User: The target is a Post-SET domain-containing protein from Mucoromycota, possibly just one domain of it. The site is mostly loops, and the binder is a nanobody.

Target: MPATYTKEDTITDAEAVKKAYKPTHPGLFEVVYAEGSFNSELVASKDYKKDEVIVVVEGTTPGPKKYTSVQVSRDLHIELNSDLVFLNHSCDPSVSLDTDKMQLIANRDIKKGGPLTFFYPSSEWEMDQSFPCWCGAEKCSKSIQGAKYLSAETMDRYYVTSHIRELLNERGPEAAVAPPKKTT

Starting nanobody: QVQLVETGGGLVQPGGSLRLSCTASGFLFEYYVMNWVRQAPGKGLEWLSGISGTGSLTYYADSVKGRFTISRDNAKNTLYLQMNSLQPDDTAVYFCARNTAGGSYLGMNYWGQGTQVTVSS

A model of the two together, with the target as the first chain:
Amino acid sequence: MPATYTKEDTITDAEAVKKAYKPTHPGLFEVVYAEGSFNSELVASKDYKKDEVIVVVEGTTPGPKKYTSVQVSRDLHIELNSDLVFLNHSCDPSVSLDTDKMQLIANRDIKKGGPLTFFYPSSEWEMDQSFPCWCGAEKCSKSIQGAKYLSAETMDRYYVTSHIRELLNERGPEAAVAPPKKTT
Amino acid sequence: QVQLVETGGGLVQPGGSLRLSCTASGFLFEYYVMNWVRQAPGKGLEWLSGISGTGSLTYYADSVKGRFTISRDNAKNTLYLQMNSLQPDDTAVYFCARNTAGGSYLGMNYWGQGTQVTVSS
Repeated sequence: MPATYTKEDTITDAEAVKKAYKPTHPGLFEVVYAEGSFNSELVASKDYKKDEVIVVVEGTTPGPKKYTSVQVSRDLHIELNSDLVFLNHSCDPSVSLDTDKMQLIANRDIKKGGPLTFFYPSSEWEMDQSFPCWCGAEKCSKSIQGAKYLSAETMDRYYVTSHIRELLNERGPEAAVAPPKKTT
Repeated sequence: QVQLVETGGGLVQPGGSLRLSCTASGFLFEYYVMNWVRQAPGKGLEWLSGISGTGSLTYYADSVKGRFTISRDNAKNTLYLQMNSLQPDDTAVYFCARNTAGGSYLGMNYWGQGTQVTVSS
């Protein structure tokens, strides 16, 4: 693993990026770079079965809350420092990120080439940057702001890490009122 | 490599119908939301319709609701747009487009080359 990992979110020349690209987890998953902003995604490099541990997450470092970091406890965020930072959000996620065991686990059978996505509120109480969701899931939350702003009924449909479960219990069953929308 | 190829465009009289097809390859089609978008001469892109990976959910812009029907056949890796009651202002290049996996803000990361639809007497 390189000592430093930088996520490039805006791609102006996908062919050049692909030529230079070295997967951080060869044989497990890889980034598919697409031109534009936030158009890249992570896909499986082999078949996975439901409940299979895809990877044990290693090489993380503590860091501030930001869009590249992951909340792993009530008060701690980490940098993933790998292609795992390309895990996009979905309200019908193909994988779960277990921040207690630091494992990525398949929610269902995944074919080679299939996208890897997780439910961001499963680990993030309040998103640093909320966003509208167009994942196409039947019960899509449509606005992804963190677990704080989702009802307990909604959260019960997903795998949820321990710190989020604790915070939901303390908050109670009703979603918090979201702050005024940030500028687009 | 992801490829989307539209077919079925052409010249049609006002009030007529066309069915567009989009054949997909290079990705697992059933995992992705697919869309139809059009660009009229001298205008920007207009999103028309979207469909979930399984086909269970469909979405329409108000401008085409009731006239256009999106569908997909995942066994054939093909997306369809049935267009009825066509009018001259439906004249445009029609694109199929695939969403980025998940809920990306921009939504669509691969596009076909487009097929021309011309509605004229």

Where do they meet?

Reply: All structures and binding effects here are computed, not measured. Numbering runs sequentially along each chain, with no antibody scheme. The binder's CDR1 lies against target Lys111, Gly114 and Pro115, and CDR2 reaches Glu138. CDR3 spans target Asn39, Glu41, Asn88, His89 and the loop around Trp134.

User: What does Leu106Tyr do in CDR3?

Reply: The leucine grazes target Ser37, Asn39 and Trp134. The modelled interaction is about unchanged, and the tyrosine finds no lasting contact. The starting design remains the incumbent, our best so far.

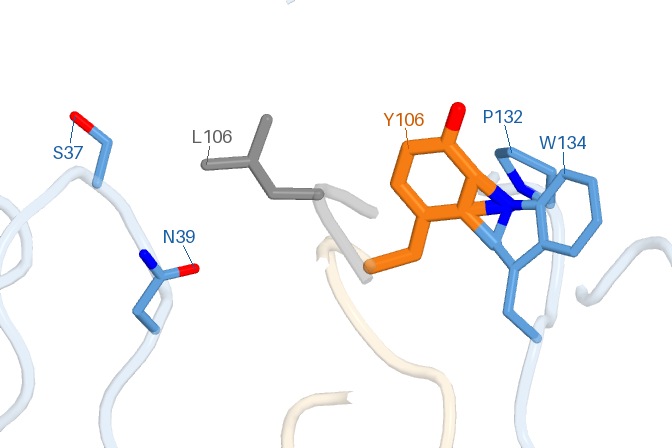
Leu106Tyr near target Asn39 and Trp134, with the old side chain gray, the new one orange and target residues blue. Here and below, any dashes link polar atoms that lie close in one sampled model; the text follows the consensus of the predictions, so the two can differ.

User: What about Leu28His, Thr100Val, Ser104Pro and Leu106Tyr together?

Reply: Binder Leu28 in CDR1 rests on target Lys111. In CDR3, Thr100 meets target Asn39, while Ser104 and Leu106 skim Trp134. The modelled interaction gets stronger, making this variant the incumbent.

His28 touches target Lys111 and Gly113 and hydrogen-bonds to the Lys112 backbone. Val100 adds contact with target Glu41, Pro104 meets Phe131, and Tyr106 covers Phe131, Cys133, Trp134 and Cys135. Binder Asn99 and Asn109 each lose a hydrogen bond. Proline may shape the loop so the tyrosine can settle, but no single edit can take the credit.

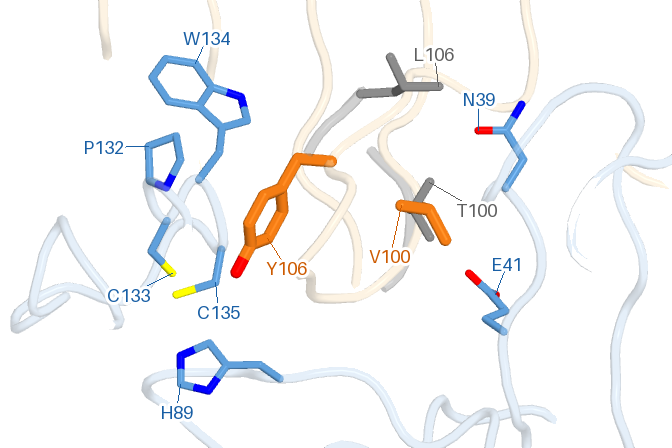
Leu106Tyr and Thr100Val with target Asn39, Glu41 and Trp134.

User: And Tyr59His, Ala101Leu, Gly102Leu and Tyr106Arg?

Reply: Binder Tyr59 brushes target Lys142, Gly102 brushes His89, and Tyr106 covers the Trp134 loop. The binder's Ala101 backbone hydrogen-bonds to target Glu41 and Asn88. The modelled interaction becomes far weaker, with no reliable placement. The leucines may crowd a close-fitting turn, though the edits are not separated.

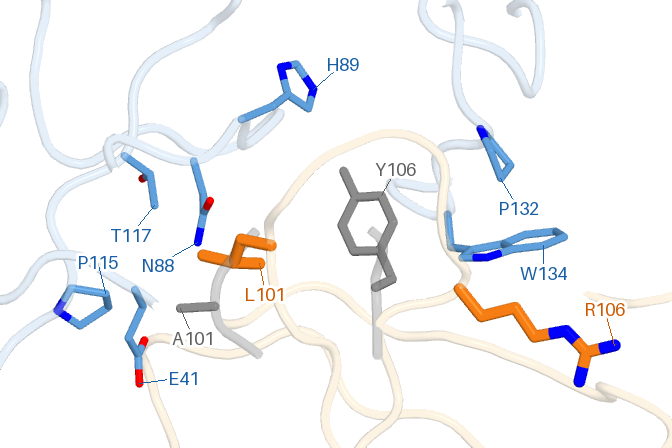
Ala101Leu and Tyr106Arg with target Glu41, Asn88 and Trp134.

User: How does Tyr31Leu fare?

Reply: This CDR1 tyrosine lies on target Gly114 and Pro115. The edit strengthens the modelled interaction and joins the incumbent. Leucine keeps the Pro115 contact, while binder Glu30 loses its salt bridge to target Lys111. These contacts do not explain the gain.

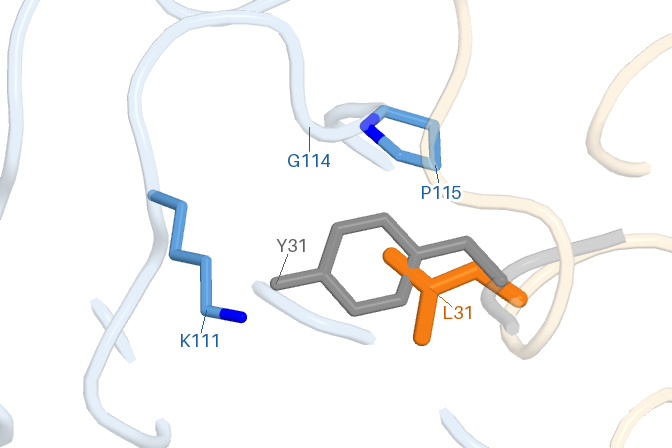
Tyr31Leu beside target Lys111, Gly114 and Pro115.

User: What about Asn99Gln?

Reply: The CDR3 asparagine only grazes target Trp134. A stronger modelled interaction makes this the new incumbent. Glutamine hydrogen-bonds to the Trp134 backbone, probably helped by its extra methylene of reach. Binder Leu57 gains contact with target Glu138, while binder Val100 leaves Glu41.

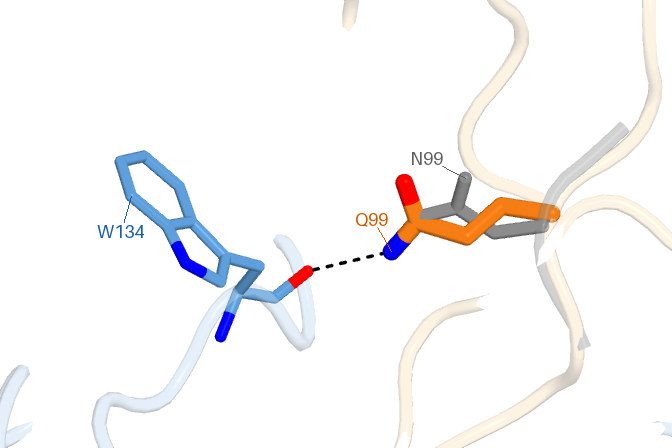
Asn99Gln beside target Trp134.

User: And Thr54Ser in CDR2?

Reply: The threonine has no consistent target partner. The modelled interaction holds level, so the incumbent stays. Serine also finds no partner, which may be why the missing methyl matters little, although binder Tyr59 loses its contact with target Trp134.

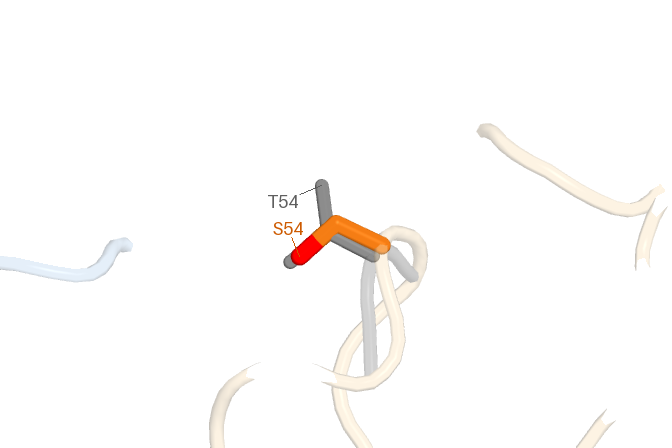
Thr54Ser, with no target residue near enough to draw.

User: What happens with Tyr106Leu?

Reply: The tyrosine lies across target Phe131 and Cys133 through Cys135. There is little change in the modelled interaction, and the incumbent keeps tyrosine. Leucine retains only Trp134, while binder Ser56 gains a hydrogen bond to target Glu138. Hydrophobic contact with the tryptophan may be enough.

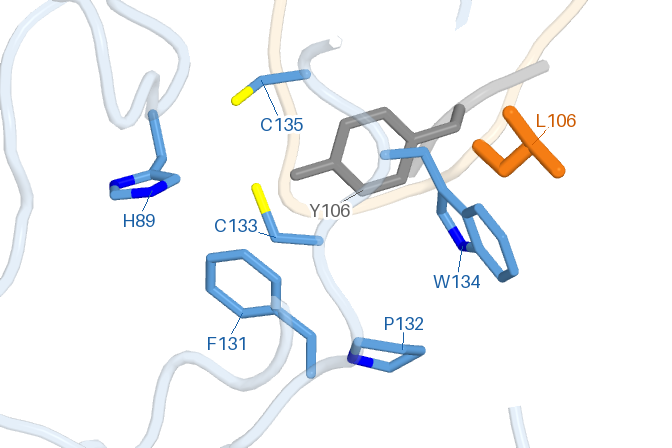
Tyr106Leu against target Phe131 through Cys135.

User: And Tyr106Asn?

Reply: This replaces the same ring on the same loop, and the modelled interaction gets weaker. Asparagine touches target Trp134 and hydrogen-bonds to its backbone, and the binder Ser56 bond appears again. Since leucine is tolerated, the likely cost is putting a small polar amide on a nonpolar patch.

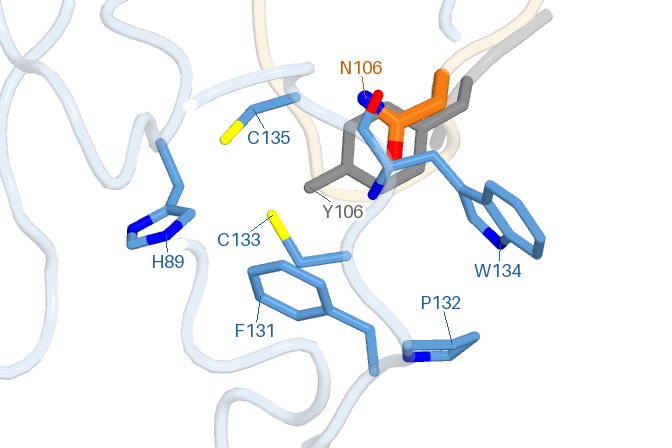
Tyr106Asn against target Phe131 through Cys135.

User: What does Tyr110Arg do?

Reply: At the end of CDR3, the tyrosine skims target Val32 and Tyr33. The modelled interaction weakens. Arginine lightly touches those residues and Ala34, so the contacts offer no clear cause.

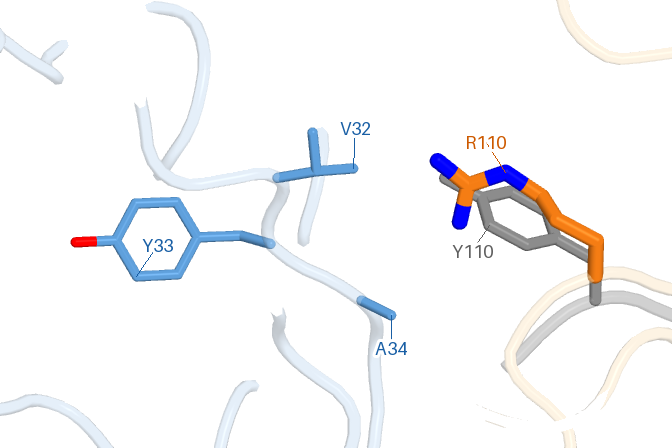
Tyr110Arg near target Val32, Tyr33 and Ala34.

User: How about Arg98Tyr?

Reply: This CDR3 arginine forms a salt bridge with target Glu41. The variant's modelled interaction is far weaker, and its position on the target is uncertain. Neutral tyrosine presumably cannot replace the charge pairing.

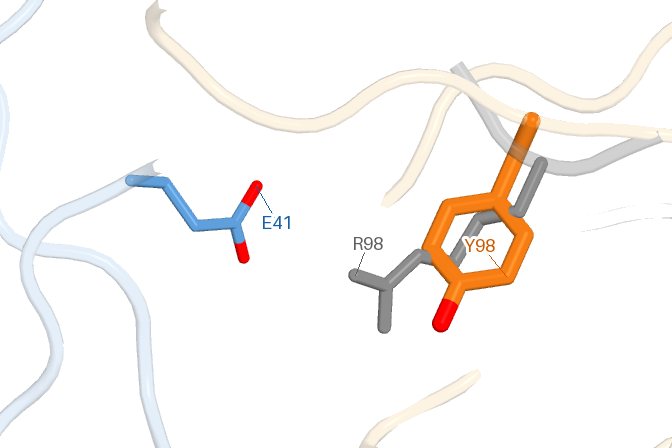
Arg98Tyr overlaid on the incumbent's pose, beside target Glu41.

User: And Gly103Leu?

Reply: The CDR3 glycine hydrogen-bonds to target His89, backbone to backbone. The modelled interaction weakens sharply, leaving no trustworthy pose. Such a close approach probably leaves little room for a side chain, or needs backbone angles that glycine adopts most easily.

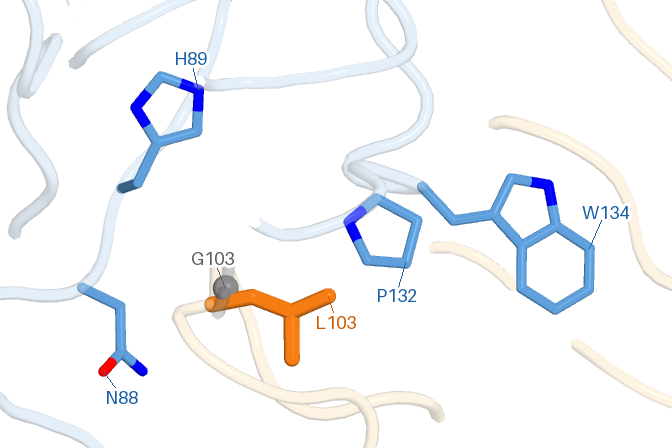
Gly103Leu near target Asn88, His89, Pro132 and Trp134.

User: What about Tyr32Phe, Leu57Trp, Arg98Tyr and Ala101Leu?

Reply: Binder Tyr32, Arg98 and Ala101 all make polar contacts with target Glu41, and Leu57 rests on target Glu138. The result is a much weaker modelled interaction, without a dependable pose. Removing the tyrosine hydroxyl and the arginine charge likely strands Glu41, but Arg98Tyr alone already carries a large penalty.

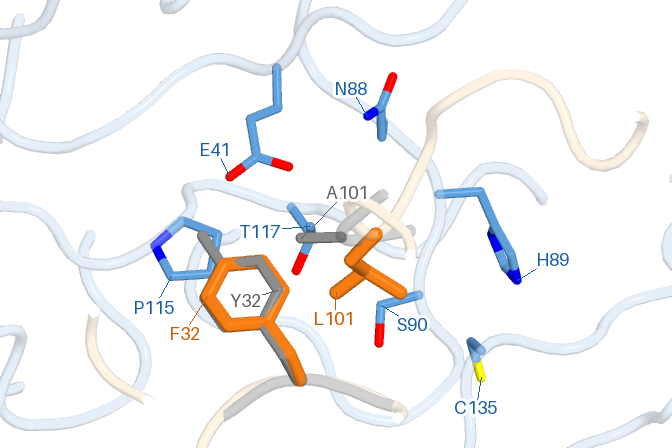
Ala101Leu and Tyr32Phe overlaid on the incumbent's pose, near target Glu41, Asn88 and Pro115.

User: What does Pro104Gly do?

Reply: The proline sits against target Phe131. The modelled interaction gets far weaker. Glycine hardly reaches that ring, and binder Tyr106 loses target Phe131 and Cys133. Proline probably supplies both a nonpolar surface and the stiffness that positions its neighbours.

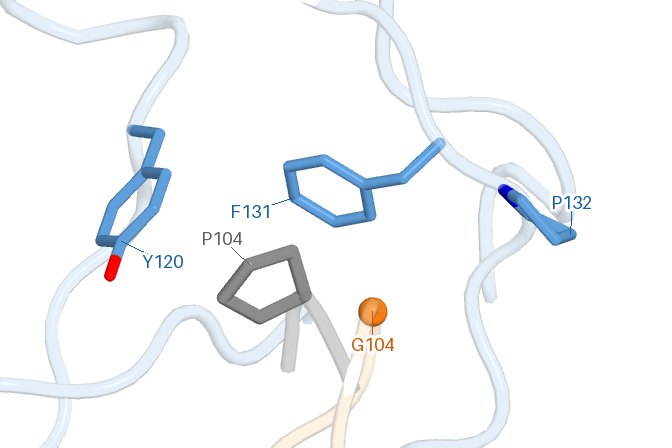
Pro104Gly beside target Tyr120, Phe131 and Pro132.

User: And Glu30Trp, Ser56Lys, Arg98His and Asn109Gln?

Reply: Binder Glu30 has no stable partner, and Ser56 grazes target Glu138. Arg98 pairs with target Glu41, and Asn109 hydrogen-bonds to the target's Asn39 backbone. Together the edits greatly weaken the modelled interaction, and no convincing placement emerges. Losing the salt bridge is a plausible cause, since histidine is shorter and mostly neutral, but the other edits may contribute.

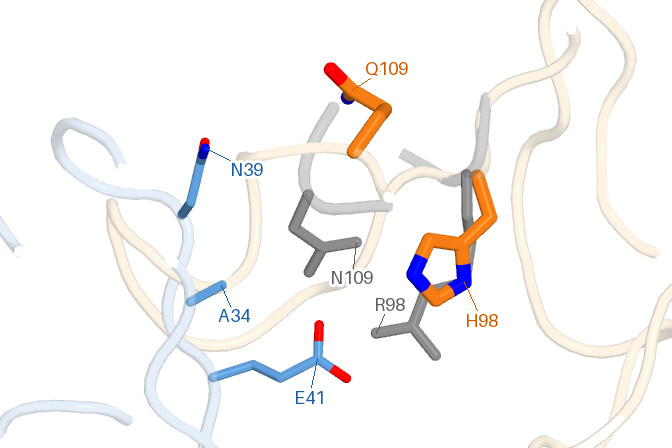
Asn109Gln and Arg98His overlaid on the incumbent's pose, near target Ala34, Asn39 and Glu41.

User: How does Arg98Asn fare alone?

Reply: Again the arginine's partner is target Glu41. The modelled interaction is much weaker, with the pose unresolved. A short amide does not substitute, just as tyrosine does not, suggesting a need for positive charge and reach.

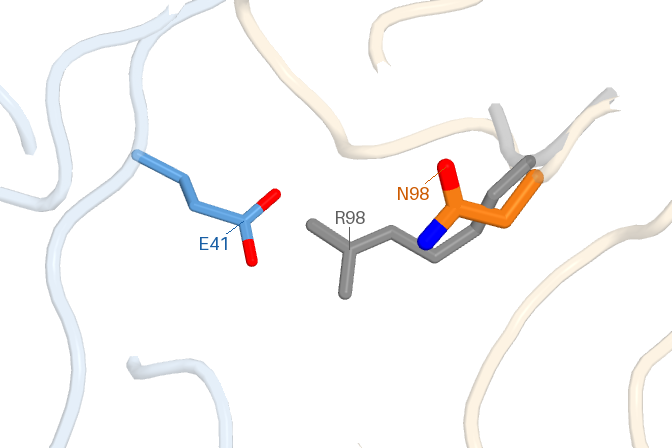
Arg98Asn overlaid on the incumbent's pose, beside target Glu41.

User: What about Gly103Phe?

Reply: The glycine pairs with the backbone of target His89. Here the modelled interaction weakens greatly. Phenylalanine keeps that bond, adds a backbone bond to target Asn88, and lies against His89 and Phe131. However, binder Pro104 and Tyr106 both lose Phe131. The ring seems to displace its neighbours, which fits the crowding inferred for leucine.

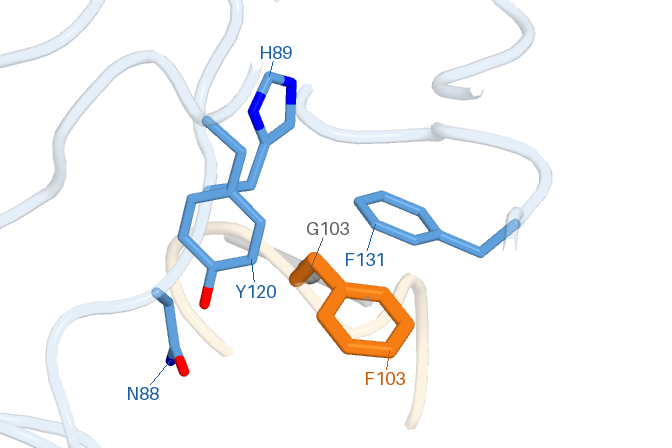
Gly103Phe among target Asn88, His89, Tyr120 and Phe131.

User: And Val100Asn, Gly102Asp, Gly103Arg and Asn109Phe?

Reply: Binder Val100 and Asn109 contact target Asn39, while the glycines run alongside target His89. This variant has a far weaker modelled interaction and cannot be placed reliably. Bulk at binder position 103 could account for it, though the other edits are not isolated.

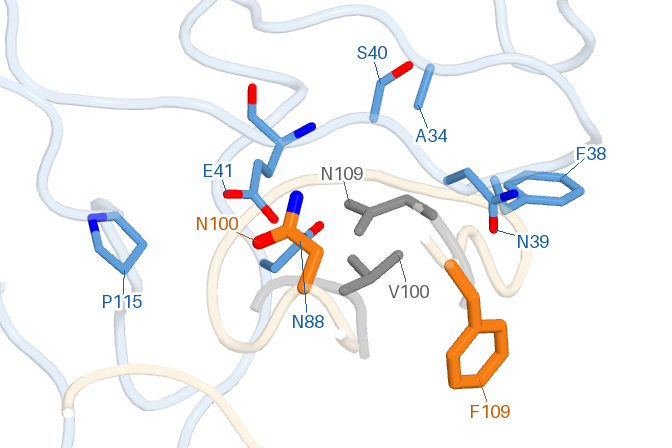
Asn109Phe and Val100Asn overlaid on the incumbent's pose, near target Phe38, Asn39 and Glu41.

User: Which design comes out best overall?

Reply: The incumbent carrying Leu28His, Tyr31Leu, Asn99Gln, Thr100Val, Ser104Pro and Leu106Tyr. Its modelled interaction is far stronger than the starting design's, and its interface is predicted with confidence.

Final nanobody: QVQLVETGGGLVQPGGSLRLSCTASGFHFELYVMNWVRQAPGKGLEWLSGISGTGSLTYYADSVKGRFTISRDNAKNTLYLQMNSLQPDDTAVYFCARQVAGGPYYGMNYWGQGTQVTVSS

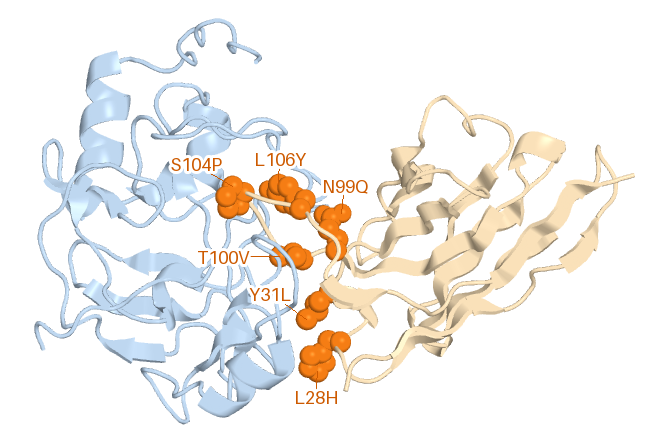
The final complex, with the target pale blue, the binder pale orange and side chains that differ from the start as orange spheres.

User: What does this target want from a binder?

Reply: The predictions favor an interface carried by CDR3, with Arg98 pairing with target Glu41, Gly103 fitting against the His89 backbone, and a rigid Pro104 on Phe131. At target Trp134, they favor glutamine at binder position 99 to reach the backbone, and tyrosine or leucine at 106 for hydrophobic contact.

In CDR1, they prefer Leu31 to tyrosine against target Pro115. Binder His28 and Val100 are supported only as part of a group. The predictions argue against removing the charge at binder position 98, adding bulk at 103, loosening 104 with glycine, or placing asparagine at 106 or arginine at 110.